Designing a minibinder against a putative bacterial peroxiredoxin

The target is a putative peroxiredoxin from bacteria.

Target sequence: METKVKDGVFLHISRGAEDPHRVLMALALAEKMSEDKDVLVFFDIKGVEVPLKNGKAIEFREFESAQTLLPKLIDKGVRMYVCPMCLKAANHQPSDLMEGVQLAQKEAFFNFTQGRILSLDY

Starting binder sequence: GSKTFDSILEAFESKFKEPKENGDSPNVTIEIDLDLVTNEELVEFLEKLLEKLPPGGRITIYFV

Predicted starting complex, target first:
Amino acid sequence: METKVKDGVFLHISRGAEDPHRVLMALALAEKMSEDKDVLVFFDIKGVEVPLKNGKAIEFREFESAQTLLPKLIDKGVRMYVCPMCLKAANHQPSDLMEGVQLAQKEAFFNFTQGRILSLDY
Amino acid sequence: GSKTFDSILEAFESKFKEPKENGDSPNVTIEIDLDLVTNEELVEFLEKLLEKLPPGGRITIYFV
Repeated sequence: METKVKDGVFLHISRGAEDPHRVLMALALAEKMSEDKDVLVFFDIKGVEVPLKNGKAIEFREFESAQTLLPKLIDKGVRMYVCPMCLKAANHQPSDLMEGVQLAQKEAFFNFTQGRILSLDY
Repeated sequence: GSKTFDSILEAFESKFKEPKENGDSPNVTIEIDLDLVTNEELVEFLEKLLEKLPPGGRITIYFV
């Protein structure tokens, strides 16, 4: 009997506080999928503001806020990366990111899972 | 909702009727209007879609 490998979910988030509903749908999906899949979240463009320590509030109706969801996801082992050039272009430093969020390196994305990959572009 | 996802799954299956296992991983793009779906519908659809991918397969979904 073959040992199952986990499939992976890659969530690409390019929106920030201007579209809190979309951001929170993505983060809530990441939480659900992390139960049995390898999950990686990549923030670029306007999405770089989502994982900032002191960023804008991201809230929408009954959704948990981004400030609540992000630490939970990190504690669950969800990997989180930010585009370095986008962060710099937004006049932020890596030290402005929440603990547990890293600058993206191209090789980190290729091996986050051994299974099949769903790439979701928000 | 679910009727739209069933149509997408049927179209997806026609693209992968006989995938080549020794070639490149398939890379298929699907657009979904995020305003038309709930996360519960998405999870069900995404898990069904993932099961249809060959080993090492990859698919990209763009939310519009």

All structures and binding effects here are computed predictions, untested by experiment.

1. The first candidate put lysine in place of the binder's Leu46, tyrosine in place of Leu53 and alanine in place of Ile61. Helical Leu46 had nestled among target Leu29, Met33, Leu118 and Leu120, Leu53 had touched Arg116, and Ile61 had covered Leu120. The predicted association deteriorated sharply from the starting design, and no reliable complex emerged. Burying a charge in that greasy patch was a plausible cause.

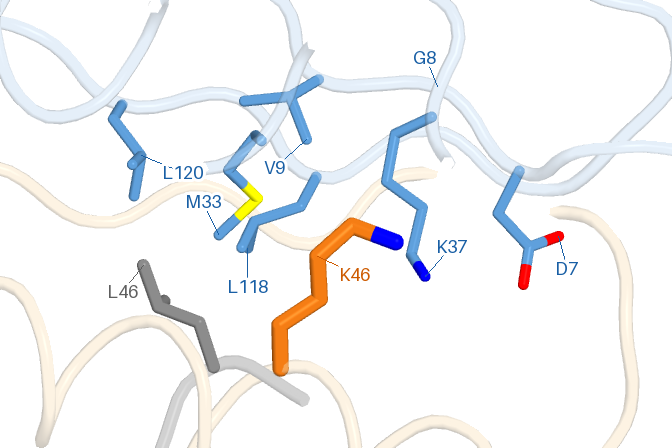
Lysine in place of Leu46 near target Met33, Leu118 and Leu120, with the old side chain gray, the new one orange and target residues blue. Dashes in these pictures mark polar contacts in a single prediction; the discussion ignores those that don't recur across predictions.

2. Valine went in place of both Leu34 and Ile61, and serine in place of Asn39. Leu34 had rested against target Arg22, Met25 and Tyr122, while Asn39 had hydrogen-bonded to Met25's backbone. The modelled interface was less stable. Val61 kept isoleucine's contacts, but Val34 and Ser39 only grazed the target, suggesting that they were too short.

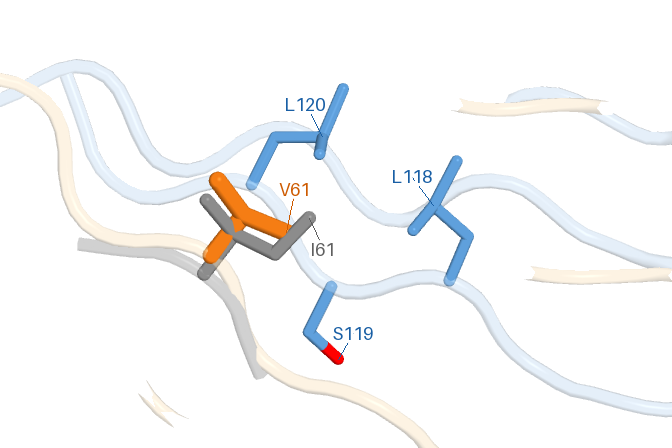
Valine in place of Ile61, beside target Leu118, Ser119 and Leu120.

3. Next came methionine in place of Ile61 and tyrosine in place of Phe63. Both original strand residues had touched target Leu120 and hydrogen-bonded to the backbone of its strand, and Phe63 had also met Tyr122. This form was predicted to grip far less tightly. It found no dependable binding position, perhaps because this paired stretch fit its side chains closely.

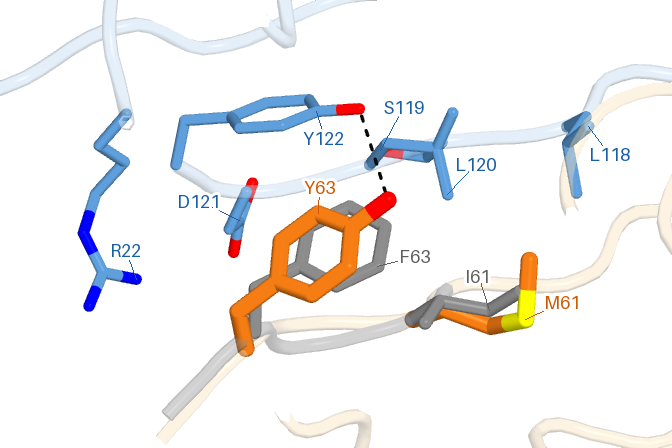
Methionine in place of Ile61 and tyrosine in place of Phe63, near target Leu120 and Tyr122.

4. This candidate had proline in place of Glu51, which had skimmed target Arg116, and serine in place of Thr60 and Tyr62, which had leaned on Ser119 and Asp121. The call for predicted binding was roughly flat, and the starting design remained the running best. Both serines made only faint contact, so the larger side chains had probably contributed little.

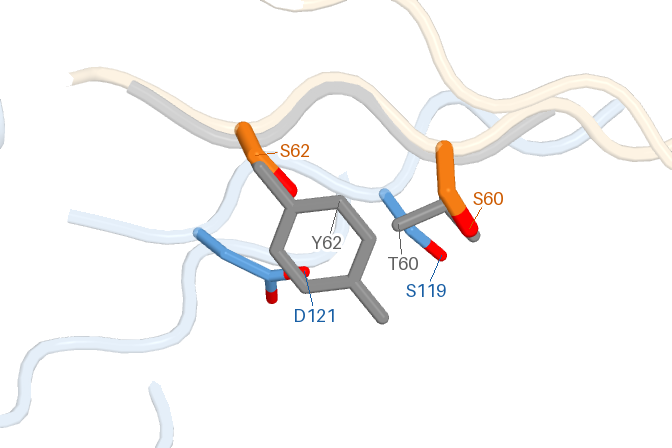
Serine in place of Thr60 and Tyr62, beside target Ser119 and Asp121.

5. Arginine went in place of Leu50, valine in place of Leu53 and tyrosine in place of Phe63. Leu50 had lain against target Asp7, Lys37 and Leu118, Leu53 against Arg116, and Phe63 against Leu120 and Tyr122. The computed association weakened greatly, leaving no trustworthy arrangement. A charge beside Leu118 may have been unwelcome, though the other mutations were also suspects.

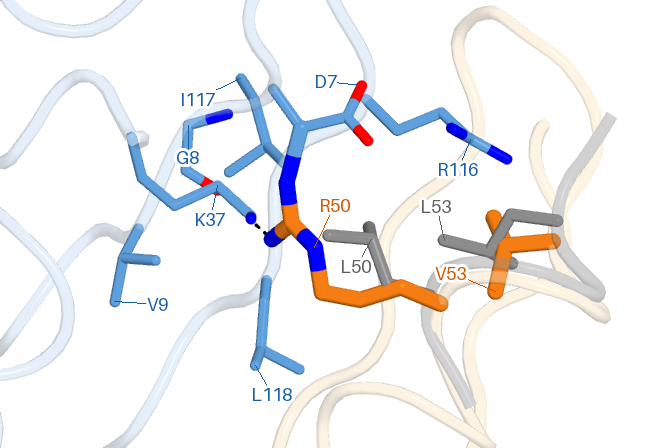
Arginine in place of Leu50 and valine in place of Leu53, near target Lys37, Arg116 and Leu118.

6. Phenylalanine took the place of Thr38, which had brushed target Met25, and aspartate took the place of Gly57 and Ile59. Both had formed backbone hydrogen bonds with target Ile117, and Ile59 had also covered Leu118. The interface was predicted to be much less stable, with no convincing complex. Aspartate favors neither strands nor hydrophobic neighbors, so it may have disrupted the pairing.

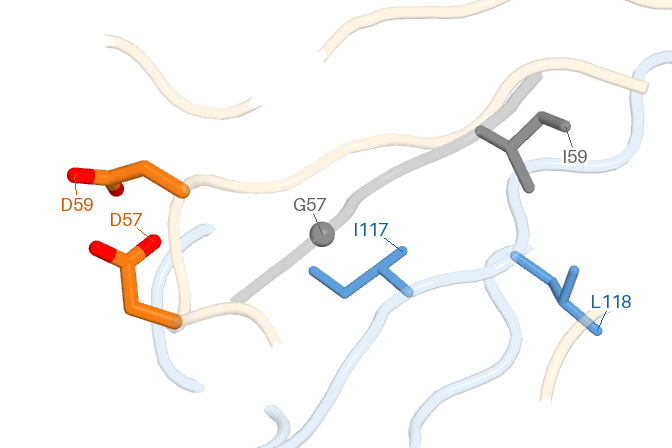
Aspartate in place of Gly57 and Ile59, laid onto the earlier design's pose beside target Ile117 and Leu118.

7. The mutations here were isoleucine in place of Phe16, aspartate in place of Val43 and asparagine in place of Pro55. Only Val43 had made steady target contact, with Leu29 and Lys32. The modelled grip was tighter, and this became the running best, with all three carried forward. Asp43 lay against Lys32, Asn55 grazed Arg116, Ile16 stayed clear, and binder Leu46 lost contact with Leu29. An acid near the lysine may have helped, though its effect was not isolated.

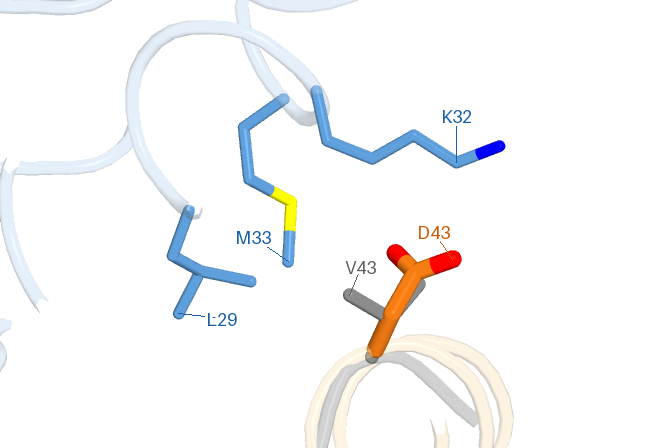
Aspartate in place of Val43, near target Leu29, Lys32 and Met33.

8. Alanine went in place of Ser14 and aspartate in place of Glu44, two helical residues without lasting target contact. Predicted binding was about level, and the running best stayed. Neither replacement engaged the target, which probably explained the indifference.

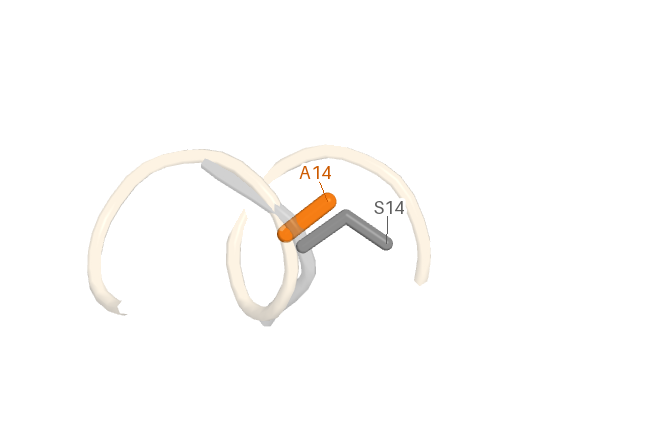
Alanine in place of Ser14, with no target residue close enough to draw.

9. This candidate put aspartate in place of Glu40, which had no steady partner, and arginine in place of Glu51, which had skimmed target Arg116. The predicted association improved, and both mutations joined the running best. Asp40 formed a salt bridge with target Lys32, while Arg51 still only brushed Arg116 and binder Val64 lost its backbone hydrogen bond to Arg22. The shorter acid may have been better placed for the lysine, though Arg51 could have contributed.

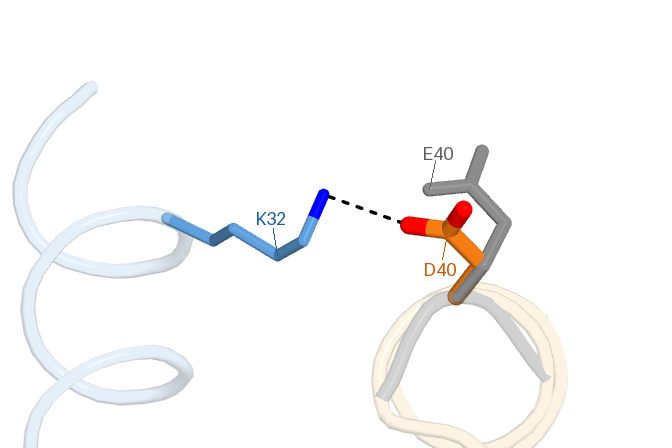
Aspartate in place of Glu40, beside target Lys32.

10. Valine went in place of Glu47, phenylalanine in place of Leu53 and leucine in place of Phe63. Glu47 had made a salt bridge with target Lys37, despite lying near Asp36. Leu53 had rested on Arg116, and Phe63 on Leu120 and Tyr122. The computed interface was far less stable. Leu63 preserved the old contacts, but Val47 lost the salt bridge and Phe53 kept only a backbone hydrogen bond to Arg116. Those losses may have mattered, as may the missing ring at 63.

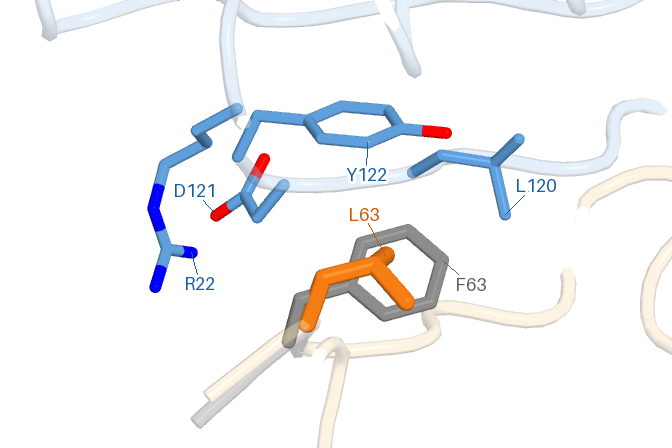
Leucine in place of Phe63, near target Arg22, Leu120, Asp121 and Tyr122.

11. Phenylalanine took the place of Leu46, which had touched target Met33, Leu118 and Leu120. Tyrosine took the place of Phe63, whose backbone had bonded to Arg22 and Asp121. This form was expected to grip much less tightly. Phe46 added contact with Leu29, and Tyr63 hydrogen-bonded to Tyr122 but lost both backbone bonds. The extra bulk may have nudged the strand's end out of position.

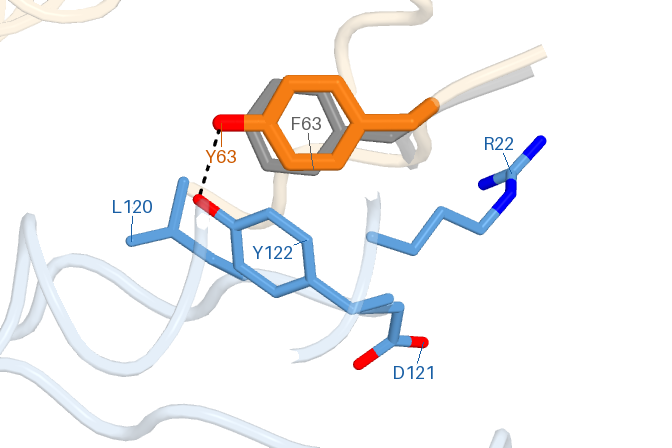
Tyrosine in place of Phe63, near target Arg22, Leu120, Asp121 and Tyr122.

12. Next were glutamate in place of Ser14, serine in place of Thr29 and isoleucine in place of Asp43. The first two residues had no steady target contact, and Asp43 by now only grazed Leu29 and Met33. The prediction was that binding was down. Ile43 settled against target Leu29 and Lys32, but binder Asp40 lost its salt bridge and Ile59 its contact with Leu118. The added hydrophobic contact apparently did not compensate.

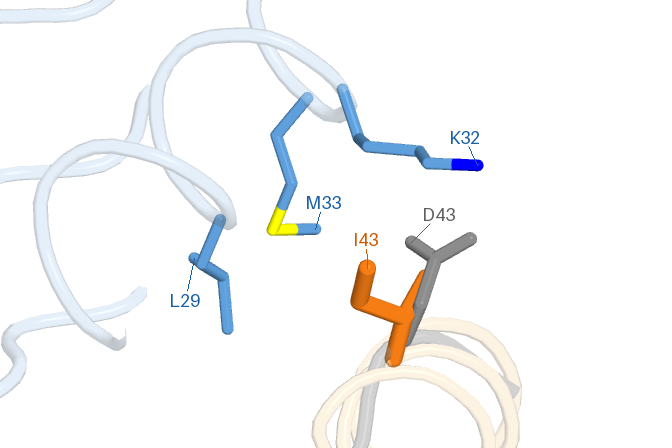
Isoleucine in place of Asp43, near target Leu29, Lys32 and Met33.

13. Methionine went in place of Leu34, aspartate in place of Leu50 and leucine in place of Arg58. Leu34 had touched target Arg22, Met25 and Tyr122, Leu50 had met Lys37 and Leu118, and Arg58 had lain along Ile117. The modelled association deteriorated severely, and no credible complex formed. As with arginine earlier, a charge at 50 may have suited Leu118 poorly, though neither was tested alone.

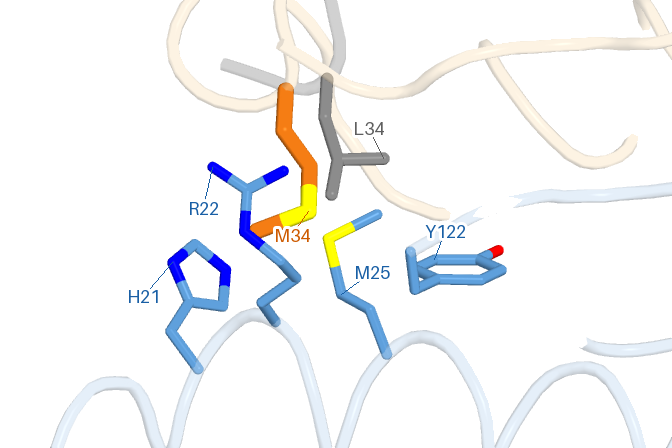
Methionine in place of Leu34, near target His21, Arg22, Met25 and Tyr122.

14. This candidate had serine in place of Gly1 and alanine in place of Ile30, neither of which had engaged the target. The predicted interface was about as stable as before, and the running best was unchanged. Both new residues stayed out of contact, and binder Leu42 picked up target Leu29 to no evident benefit.

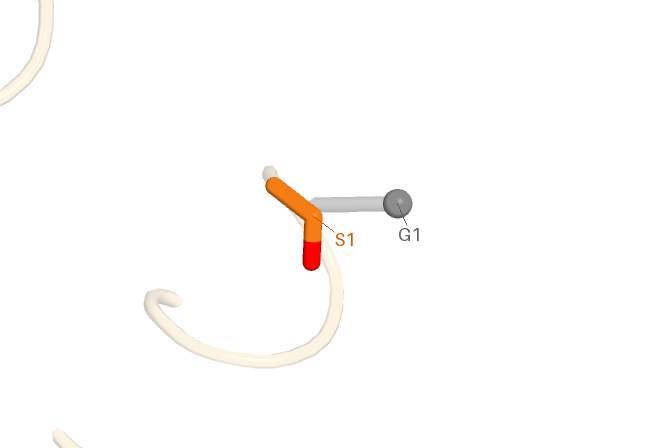
Serine in place of Gly1, with no target residue close enough to draw.

15. Asparagine went in place of Tyr62, which had leaned on target Asp121, and glutamine in place of Phe63, which had covered Leu120 and Tyr122. The computed grip was far looser. Asn62 hardly reached Asp121, and Gln63 touched only Arg22, losing its backbone bonds. Binder Leu34, Asn39 and Thr60 also shed contacts. Since serine had been tolerated at 62, losing the phenylalanine was the likelier cause.

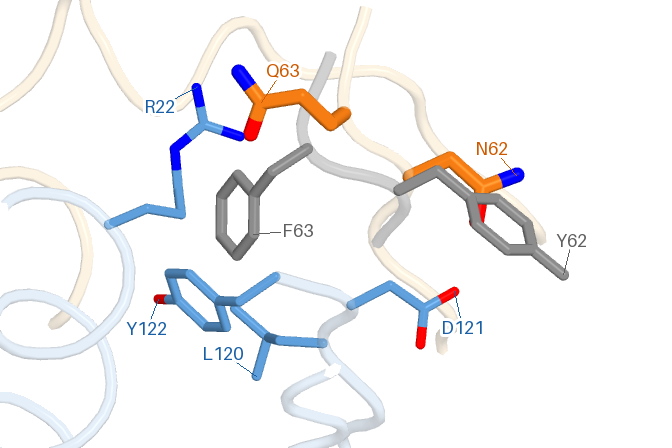
Asparagine in place of Tyr62 and glutamine in place of Phe63, near target Arg22, Leu120, Asp121 and Tyr122.

16. Glycine took the place of helical Arg51, and methionine the place of Gly56 in the following loop. Both originals had only skimmed target Arg116. Predicted binding was down steeply. Gly51 still brushed Arg116, Met56 grazed Gln114, Gly115 and Arg116, and binder Val64 regained its bond to Arg22. These contacts did not explain the drop, though the loop may have needed glycine's flexibility.

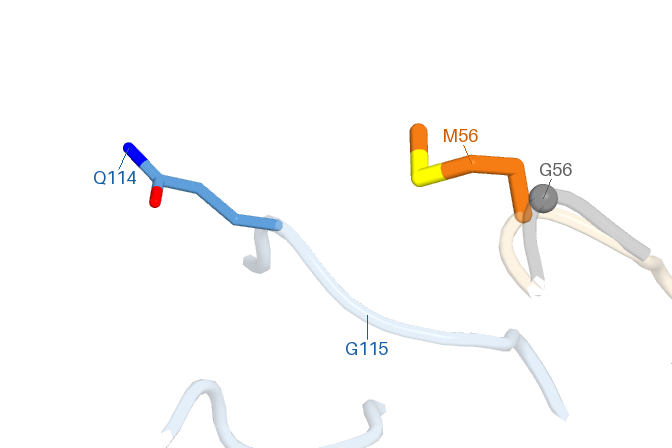
Methionine in place of Gly56, near target Gln114 and Gly115.

The best design overall was candidate 9, which carried Ile16, Asp40, Asp43, Arg51 and Asn55. Its interface was modelled with confidence, and it was predicted to bind better than the starting design.

Final binder sequence: GSKTFDSILEAFESKIKEPKENGDSPNVTIEIDLDLVTNDELDEFLEKLLRKLPNGGRITIYFV

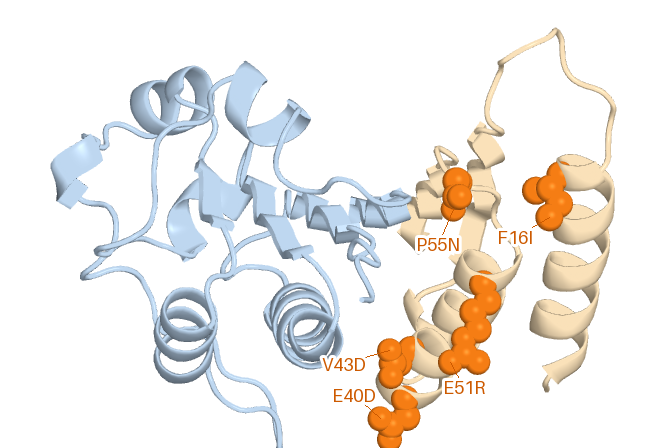
The whole final complex, with the target pale blue, the binder pale orange and side chains that differ from the start as orange spheres.

The predictions favor a binder whose Gly57, Ile59, Ile61 and Phe63 pair backbone to backbone with the target strand from Ile117 to Asp121. They favor hydrophobic side chains at Leu46, Leu50, Ile59, Ile61 and Phe63, covering target Met33, Leu118, Leu120 and Tyr122. Around that core, the preferred design has Leu34 and Asn39 against Met25, Leu53 against Arg116, aspartates at 40 and 43 toward Lys32, and Glu47 paired with Lys37. Positions 60 and 62 appear to tolerate smaller side chains.

Most mutations came in groups, so individual blame is uncertain. Still, the predictions argue against putting charges at 46, 50 or 59, shortening 34 and 39 together, or changing 51 and 56 to glycine and methionine. They also argue for keeping Phe63, since every candidate that replaced it was predicted to bind far worse.